User: Which surface does this antibody Fv cover on its target, a cyclic-phosphate processing Receiver domain-containing protein from Erysipelotrichales?

Target: MKKIFVDDKRTFSAAKKYGYNCVRTYQQCITLLSVFKDIDAINLDYDLGGEETGLDILIYMKQNNIKVREIYIHSTHLEGVKEMEKFIKYNFKDVDYLYCPYSE

Starting design: VH: EVQLVESGGGLVQPGGSLRLSCAASGFTFSDYSMHWVRQAPGKGLEWVGALYVGGITYYNSNLKSRFTISRDTSKNTVYLQMNSLRAEDTAVYYCARNRIPFARGSLGYWGQGTLVTVSS VL: DIQMTQSPSSLSASVGDRVTITCRASESVSSSLSWYQQKPGKAPKLLIYNAKNLQSGVPSRFSGSGSGTDFTLTISSLQPEDFATYYCKQNYSFRNTFGQGTKVEIK

Predicted structure:
């Protein structure tokens, strides 16, 4: 199963139990996407500690035709989540989406 | 080489309208966010707004939707449309580009600025 | 909107001095803060991005630190060419905001 979890600070213990490949940075995520190219799920934070964000990952995925079945967002950055949701709705119409803000 | 050249500044009466242009060259125009920043005489920098990748626009909340940012991709030009101008809009207007593609607004490249004077 | 407050508003210092300028955000901006230098009649120039990263071509005497709400720009040994006004800007929000600026004068 090709699943990616992106978060710059949080522990990965829960995500690893669900079979996610866990990365800390935009660049690490892009590298993994370039290798997989067709993935089952991606779970994104907005703020990744650098200049690039979870929205930039979504833009990369669209521009590079990355196939994805499910997209999750776990960020508490409300302005960023809103823009990511708009982008998903317009560009990933056949993809299952769920907002799951981090609660623990 | 990255170049940003503002134009369209000048004298305008209160209540009037003006469109500023920022001609961009040396980079893939659609990959970067473009920002407008202004500076009233003797005052600090004030962020006016931005056109982000994907056509997303955001504006300084104090401008109350009087300003609109748009682009013409065929001309590699971003515009600032200013309506219902007031004396306090008198400033040098700069256009600026993000440092790297698809990133938030760390403004790595700046134009020379164009002066807008709003006066009776 | 997120307010950015710089301190001090102005300062006078001698060549060779260590200069410290602070910037405080009204709410957390994580590390999404940049520092700019502006000389009279010129466009601003980016010094520091993402709170602590030195922009290419900027002298190593400039450094940035902080995260969350409190940020600092430091000039380790002030030079005559560092006479300028310095601004912080948050880009945590799509709606960016600058601090009011800090004018650095050479004695």
């Amino acid at each position: 199963m090709k699943k990616i979890f992106v978060d710059d600070k949080r522990t990965f213990s829960a995500a690893k139990k669900y079979g996610y490949n866990c990365v800390r940075t935009y660049q690490q995520c892009i590298t993994l996407l370039s290798v997989f190219k067709d993935i089952d799920a991606i779970n994104l934070d907005y703020d990744l500690g650098g200049e690039e964000t979870g929205l930039d990952i979504l833009i990369y995925m669209k521009q590079n035709n990355i196939k994805v079945r499910e997209i999750y967002i776990h960020s508490t950055h409300l302005e960023g989540v809103k823009e990511m949701e708009k982008f998903i709705k317009y560009n990933f119409k056949d993809v299952d989406y769920l907002y799951c803000p981090y609660s623990e | 080489e990255v170049q940003l050249v503002e134009s369209g500044g000048g004298l305008v009466q209160p209540g009037g309208s003006l469109r500023l242009s920022c001609a961009a060259s040396g980079f893939t125009f659609s990959d970067y966010s473009m920002h407008w920043v202004r500076q009233a005489p003797g005052k600090g920098l004030e962020w006016v707004g931005a056109l982000y990748v994907g056509g997303i626009t955001y504006y300084n909340s104090n401008l109350k939707s009087r300003f609109t940012i748009s682009r013409d991709t065929s001309k590699n030009t971003v515009y600032l449309q200013m309506n219902s101008l007031r004396a306090e809009d008198t400033a040098v207007y700069y256009c600026a580009r993000n440092r790297i593609p698809f990133a938030r607004g760390s403004l790595g490249y700046w134009g020379q600025g164009t002066l807008v004077t709003v006066s009776s | 909107d997120i307010q950015m407050t710089q301190s001090p508003s102005s300062l006078s210092a001698s060549v060779g001095d260590r200069v410290t300028i602070t910037c405080r955000a009204s709410e957390s901006v994580s590390s999404s803060l940049s520092w700019y230098q502006q000389k009279p009649g010129k466009a601003p120039k980016l010094l520091i991005y993402n709170a602590k990263n030195l922009q290419s071509g900027v002298p190593s005497r400039f450094s940035g630190s902080g995260s969350g709400t409190d940020f600092t720009l430091t000039i380790s040994s002030l030079q005559p060419e560092d006479f300028a006004t310095y601004y912080c800007k948050q880009n945590y929000s799509f709606r960016n905001t600058f601090g009011q600026g800090t004018k650095v004068e050479i004695k």

Advisor: It covers a largely acidic patch, including the target loop from Tyr46 to Glu51 and the region around His77, Glu79 and Glu83. Numbering is sequential along each chain. All structures and binding effects here are inferred by computation, not observed.

User: In the first trial, heavy-chain Ile56 starts against target Glu83 and Ile100 against target Glu51, while Asn98 has no steady contact. If we make heavy-chain I56S/N98T/I100Q, do we lose affinity?

Advisor: No, we are predicted to gain it, and this becomes the working design. Heavy-chain Ser56 hydrogen-bonds to target Glu83 and Lys86, while Thr98 and Gln100 make no lasting contact. A hydroxyl plausibly suits that charged pair better than a hydrocarbon, though no single replacement can take the credit.

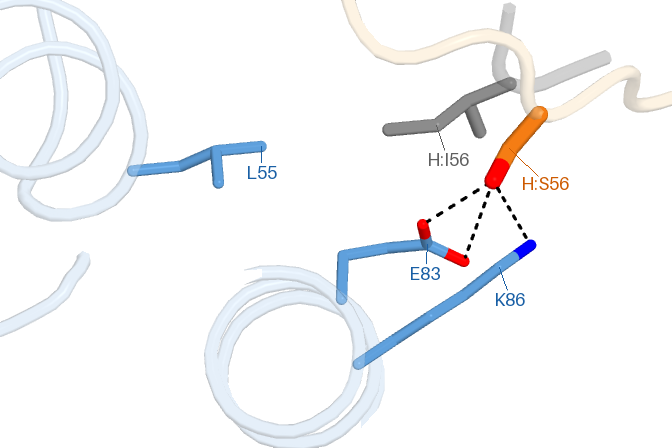
Heavy-chain I56S beside target Leu55, Glu83 and Lys86, with the old side chain gray, the new one orange and target residues blue. Each close-up shows one of several predicted models, with close polar atoms joined by dashes; some don't hold up in repeat predictions, and the text doesn't count them.

User: Heavy-chain Ser56 has those two bonds, and Phe102 rests on target Asp56. Light-chain Asn50 bonds to the backbone of target Gly49 and touches Gly50. What is the expected effect of heavy-chain S56T/F102V with light-chain N50D?

Advisor: It is expected to diminish binding, so the working design stays. Heavy-chain Thr56 keeps both bonds, and Val102 touches target Glu52 and Asp56. Light-chain Asp50 bonds to the backbone of target Glu51 but sits near its negative charge, and light-chain Tyr49 loses contact with that glutamate. Repulsion may contribute.

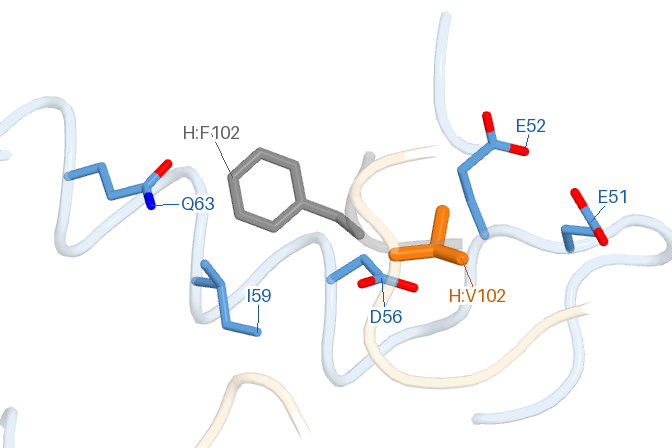
Heavy-chain F102V near target Glu51, Glu52 and Asp56.

User: Heavy-chain Ser56 bonds to target Glu83 and Lys86, and Ser106 to target Glu51. Light-chain Tyr92 lies against target His77 and bonds to it through its backbone. Estimate whether heavy-chain S56W/S106T with light-chain Y92A improves, impairs or maintains binding.

Advisor: It likely impairs binding greatly, and the prediction offers no reliable placement. Crowding by tryptophan or loss of the tyrosine ring could be responsible.

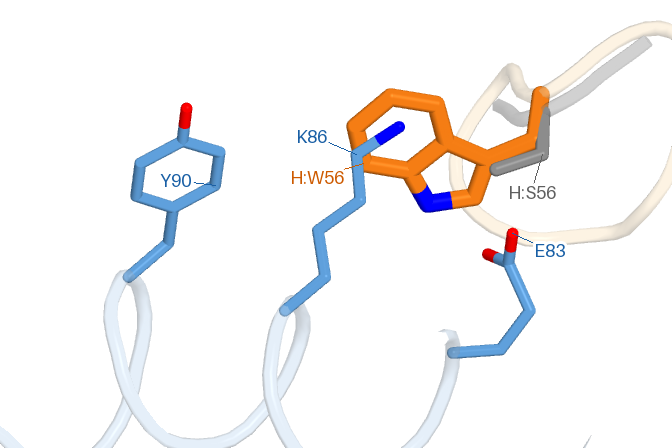
Heavy-chain S56W laid onto the earlier pose, near target Glu83, Lys86 and Tyr90.

User: Does heavy-chain S56K alone, replacing the serine bonded to target Glu83 and Lys86, strengthen binding?

Advisor: No, predicted binding gets much weaker, and the new contacts are uncertain. Lysine might pair with target Glu83, but target Lys82 and Lys86 flank that acid, so a long positive side chain may fit poorly.

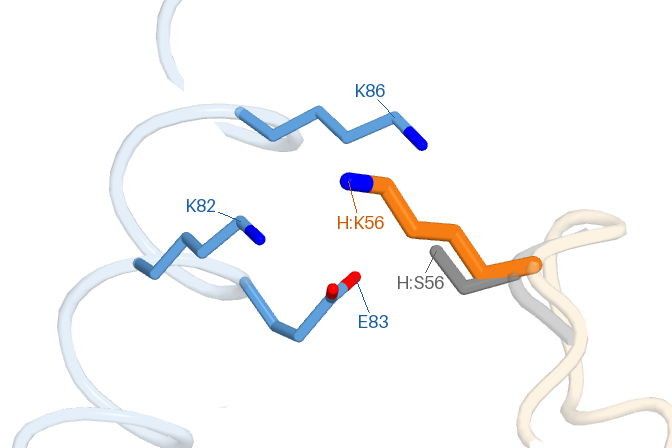
Heavy-chain S56K laid onto the earlier pose, near target Lys82, Glu83 and Lys86.

User: Light-chain Asn50 contacts target Gly49 and Gly50. If we make light-chain N50E, do we lose affinity?

Advisor: Yes, predicted affinity falls sharply, with no dependable bound structure. Both trials placing an acid here fare worse, which suggests repulsion from target Glu51.

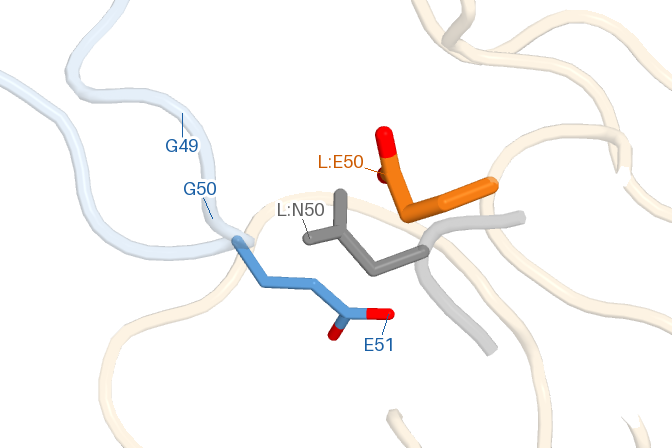
Light-chain N50E beside target Gly49, Gly50 and Glu51.

User: Heavy-chain Ser106 bonds to target Glu51. Light-chain Tyr92 meets target His77, while Phe94 lies against target Tyr46, Glu79 and Glu83. In short, what should we expect from heavy-chain S106R with light-chain Y92S/F94H?

Advisor: Binding is expected to diminish greatly. The complex is too uncertain to show why, but replacing two large aromatic side chains may remove important packing.

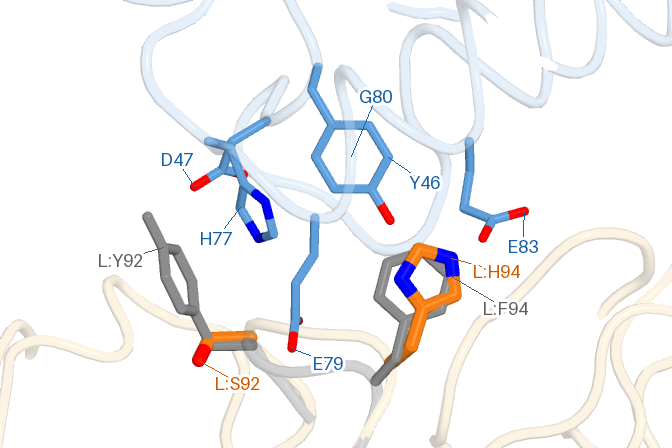
Light-chain Y92S/F94H laid onto the earlier pose, near target Tyr46, His77, Glu79 and Glu83.

User: Heavy-chain Asp31 grazes target Gln63. Heavy-chain Arg99 forms a salt bridge with target Glu51, which light-chain Tyr49 also touches. Estimate the effect of heavy-chain D31Y/R99K with light-chain Y49R.

Advisor: It likely impairs binding severely, and no trustworthy arrangement is predicted. Two partners of target Glu51 change together, so their shape may matter beyond charge, although the added tyrosine could also contribute.

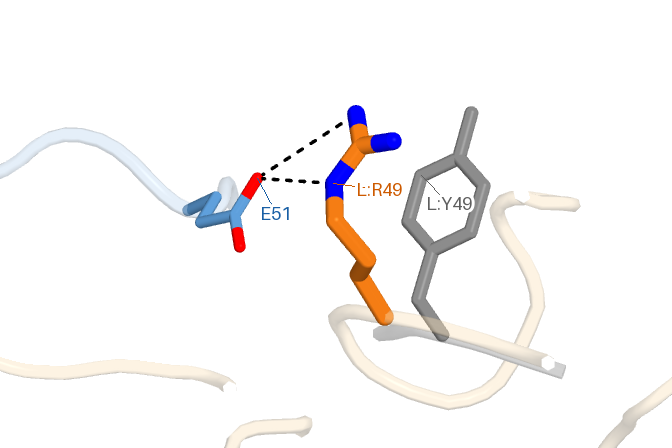
Light-chain Y49R beside target Glu51.

User: Light-chain Tyr49 touches target Glu51, Ser93 bonds to target Glu79, and Phe94 covers target Tyr46, Glu79 and Glu83. Does light-chain Y49W/S93R/F94R strengthen binding?

Advisor: No, modelled binding gets far weaker, and contacts cannot be assigned. Adding positive charge opposite an acidic surface apparently does not make up for disturbing the existing fit.

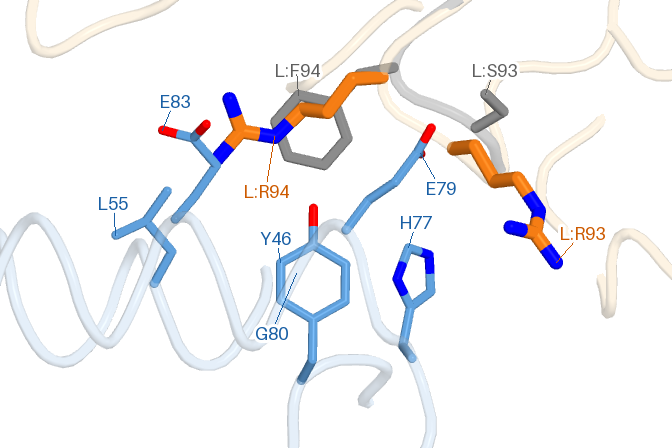
Light-chain S93R/F94R laid onto the earlier pose, near target Tyr46, Glu79 and Glu83.

User: Heavy-chain Tyr58 leans on target Glu83 and hydrogen-bonds to it. If we make heavy-chain Y58R, do we lose affinity?

Advisor: Yes, computed affinity falls steeply, leaving no convincing placement. The ring may supply packing that flexible arginine cannot, and nearby target Lys82 may oppose the new charge.

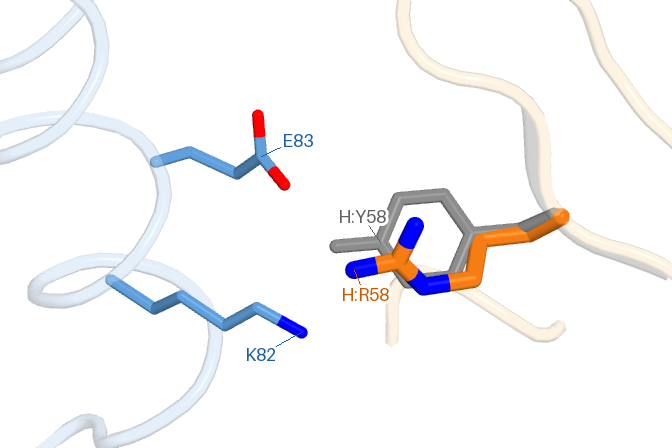
Heavy-chain Y58R laid onto the earlier pose, near target Lys82 and Glu83.

User: The working design still carries only the first trial's replacements. What is the expected effect of heavy-chain F102H, where phenylalanine rests on target Asp56?

Advisor: It is expected to enhance binding, and it joins the working design. Heavy-chain His102 keeps that contact while also touching and hydrogen-bonding to target Glu52. A polar ring probably suits these acids because it can both pack and donate a hydrogen bond, unlike the side chains of phenylalanine or valine.

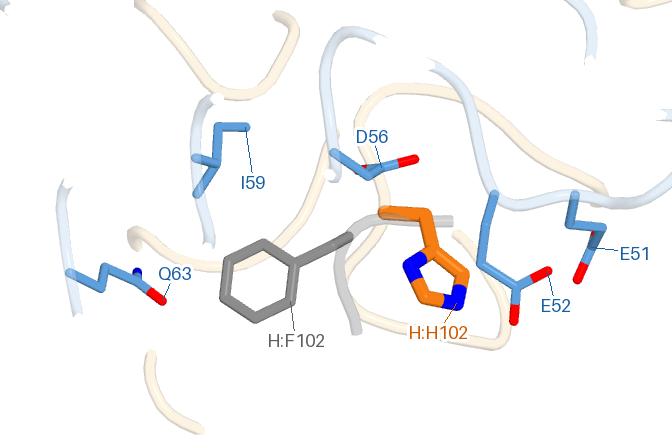
Heavy-chain F102H near target Glu51, Glu52 and Asp56.

User: Heavy-chain Gly55 and Leu107 have no steady contacts, and light-chain Ser31 just brushes target Gly49. Estimate whether heavy-chain G55N/L107F with light-chain S31R improves, impairs or maintains binding.

Advisor: It likely maintains predicted binding, so the working design is unchanged. Light-chain Arg31 meets target Gly49 and bonds to its backbone. Heavy-chain Asn55 grazes target Lys86, and Phe107 has no steady partner. Meanwhile, heavy-chain Ser106 loses its bonds to target Glu51 and heavy-chain Arg99 its packing there, so gains and losses may cancel.

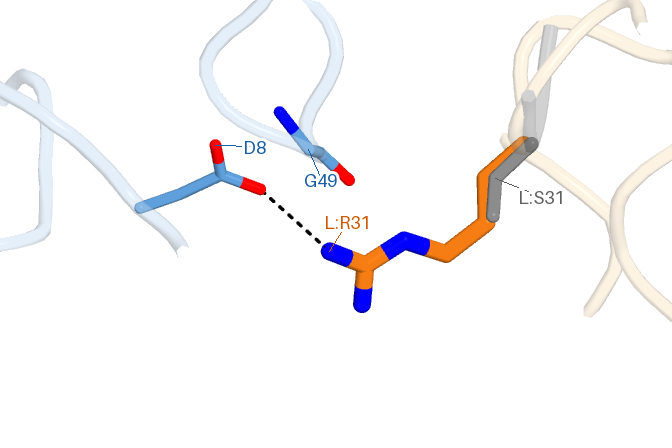
Light-chain S31R near target Asp8 and Gly49.

User: Heavy-chain Gly54, like Gly55, lacks a steady contact, and light-chain Ser31 still brushes target Gly49. Does heavy-chain G54L/G55N with light-chain S31R strengthen binding?

Advisor: Yes, it is predicted to strengthen binding, and all three enter the working design. Heavy-chain Leu54 nestles against target Leu55, Lys86 and Phe87, with its backbone bonding to that lysine. Heavy-chain Asn55 again grazes target Lys86, and light-chain Arg31 bonds to the backbone of target Gly49.

Elsewhere, heavy-chain Tyr58 shifts from target Glu83 to Glu79, and heavy-chain Ser106 loses a bond to target Glu51. Light-chain Tyr92 and Phe94 gain packing against target Asp47 and His77, respectively. The leucine's hydrophobic contact is a plausible source of the gain, but this trial does not isolate it.

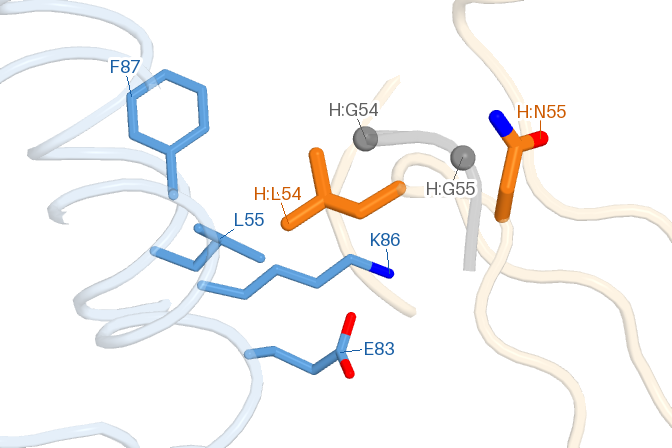
Heavy-chain G54L/G55N near target Leu55, Lys86 and Phe87.

User: If we make heavy-chain L54G, removing the side chain that meets target Leu55, Lys86 and Phe87, do we lose affinity?

Advisor: Yes, predicted affinity falls, so leucine stays. Glycine only skims target Lys86, heavy-chain Tyr58 returns to target Glu83, and light-chain Phe94 loses contact with target Gly80. This single reversal shows that the leucine contributes, probably by covering a nonpolar patch.

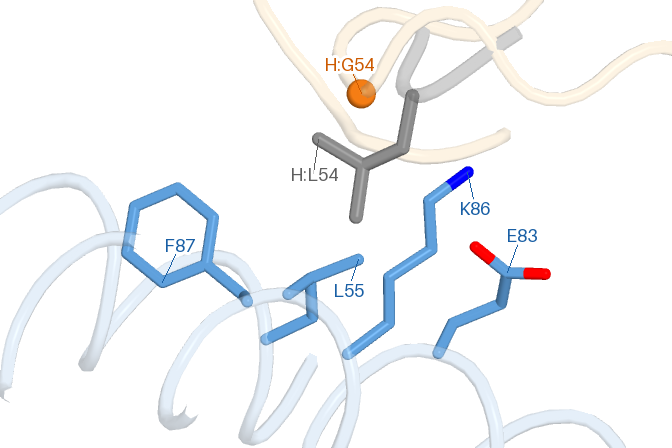
Heavy-chain L54G near target Leu55, Lys86 and Phe87.

User: Heavy-chain Leu54 covers that patch, and His102 now rests on target Glu51 and Glu52. Light-chain Ser93 bonds to target Glu79. What is the expected effect of heavy-chain L54G/H102P with light-chain S93L?

Advisor: It is expected to diminish binding greatly, with no reliable structure to inspect. The drop exceeds that of the reversal alone, so proline may distort its loop, or losing the serine hydroxyl may add to the cost.

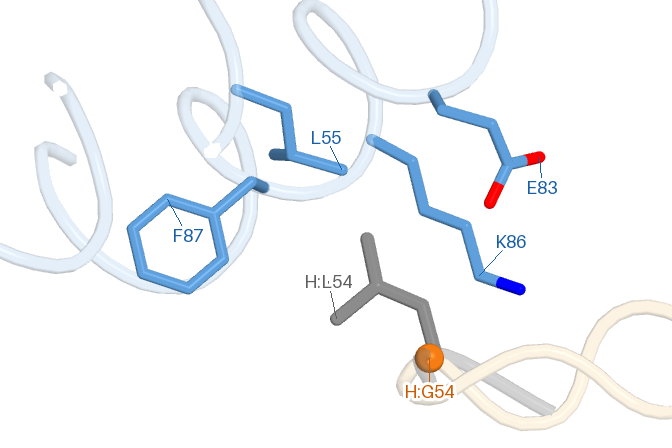
Heavy-chain L54G laid onto the earlier pose, near target Leu55, Lys86 and Phe87.

User: Heavy-chain Asn55 grazes target Lys86, and His102 touches target Glu51 and Glu52. Heavy-chain Arg104 lies against target Tyr46 and Thr53 and forms a salt bridge with Asp47. Estimate the effect of heavy-chain N55Y/H102I/R104G.

Advisor: It likely impairs binding severely, and the predicted placement is unresolved. Losing the arginine's salt bridge and packing is a plausible cause, but the replacements cannot be separated.

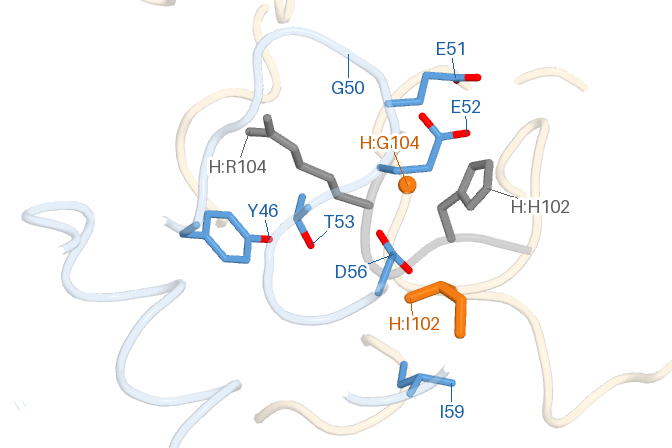
Heavy-chain H102I/R104G laid onto the earlier pose, near target Tyr46, Glu51, Glu52 and Thr53.

User: Which design is best overall?

Advisor: The one carrying heavy-chain G54L/G55N/I56S/N98T/I100Q/F102H and light-chain S31R. It is predicted to bind far better than the start, with a confidently modelled interface.

Final design: VH: EVQLVESGGGLVQPGGSLRLSCAASGFTFSDYSMHWVRQAPGKGLEWVGALYVLNSTYYNSNLKSRFTISRDTSKNTVYLQMNSLRAEDTAVYYCARTRQPHARGSLGYWGQGTLVTVSS VL: DIQMTQSPSSLSASVGDRVTITCRASESVSRSLSWYQQKPGKAPKLLIYNAKNLQSGVPSRFSGSGSGTDFTLTISSLQPEDFATYYCKQNYSFRNTFGQGTKVEIK

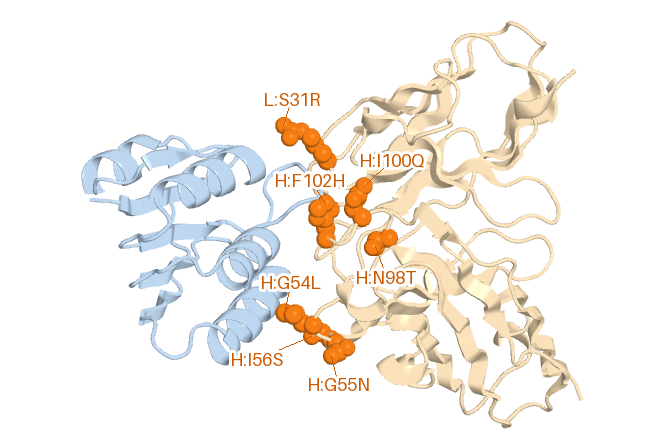
The whole final complex, with the target pale blue, the binder pale orange and side chains that differ from the start as orange spheres.

User: What does this target want from a binder?

Advisor: On the heavy chain, the predictions favor hydrophobic Leu54 against target Leu55 and Phe87, small polar Ser56 between target Glu83 and Lys86, aromatic Tyr58 by target Glu79, and the polar ring of His102 beside target Glu51 and Glu52. On the light chain, they favor neutral Asn50 at target Gly49 and Gly50. Each position has evidence from a single replacement.

Support is less direct for keeping heavy-chain Arg99 and Arg104, which form salt bridges with target Glu51 and Asp47. The same holds for the light-chain rings of Tyr49, Tyr92 and Phe94 and the hydroxyl of Ser93, which engage target Glu51, His77 and Glu79.

The predictions disfavor an acid at light-chain position 50, lysine at heavy-chain position 56, and trading interface rings for arginine. Although this surface is acidic, they favor close packing and well-placed hydrogen bonds over simply adding positive charge.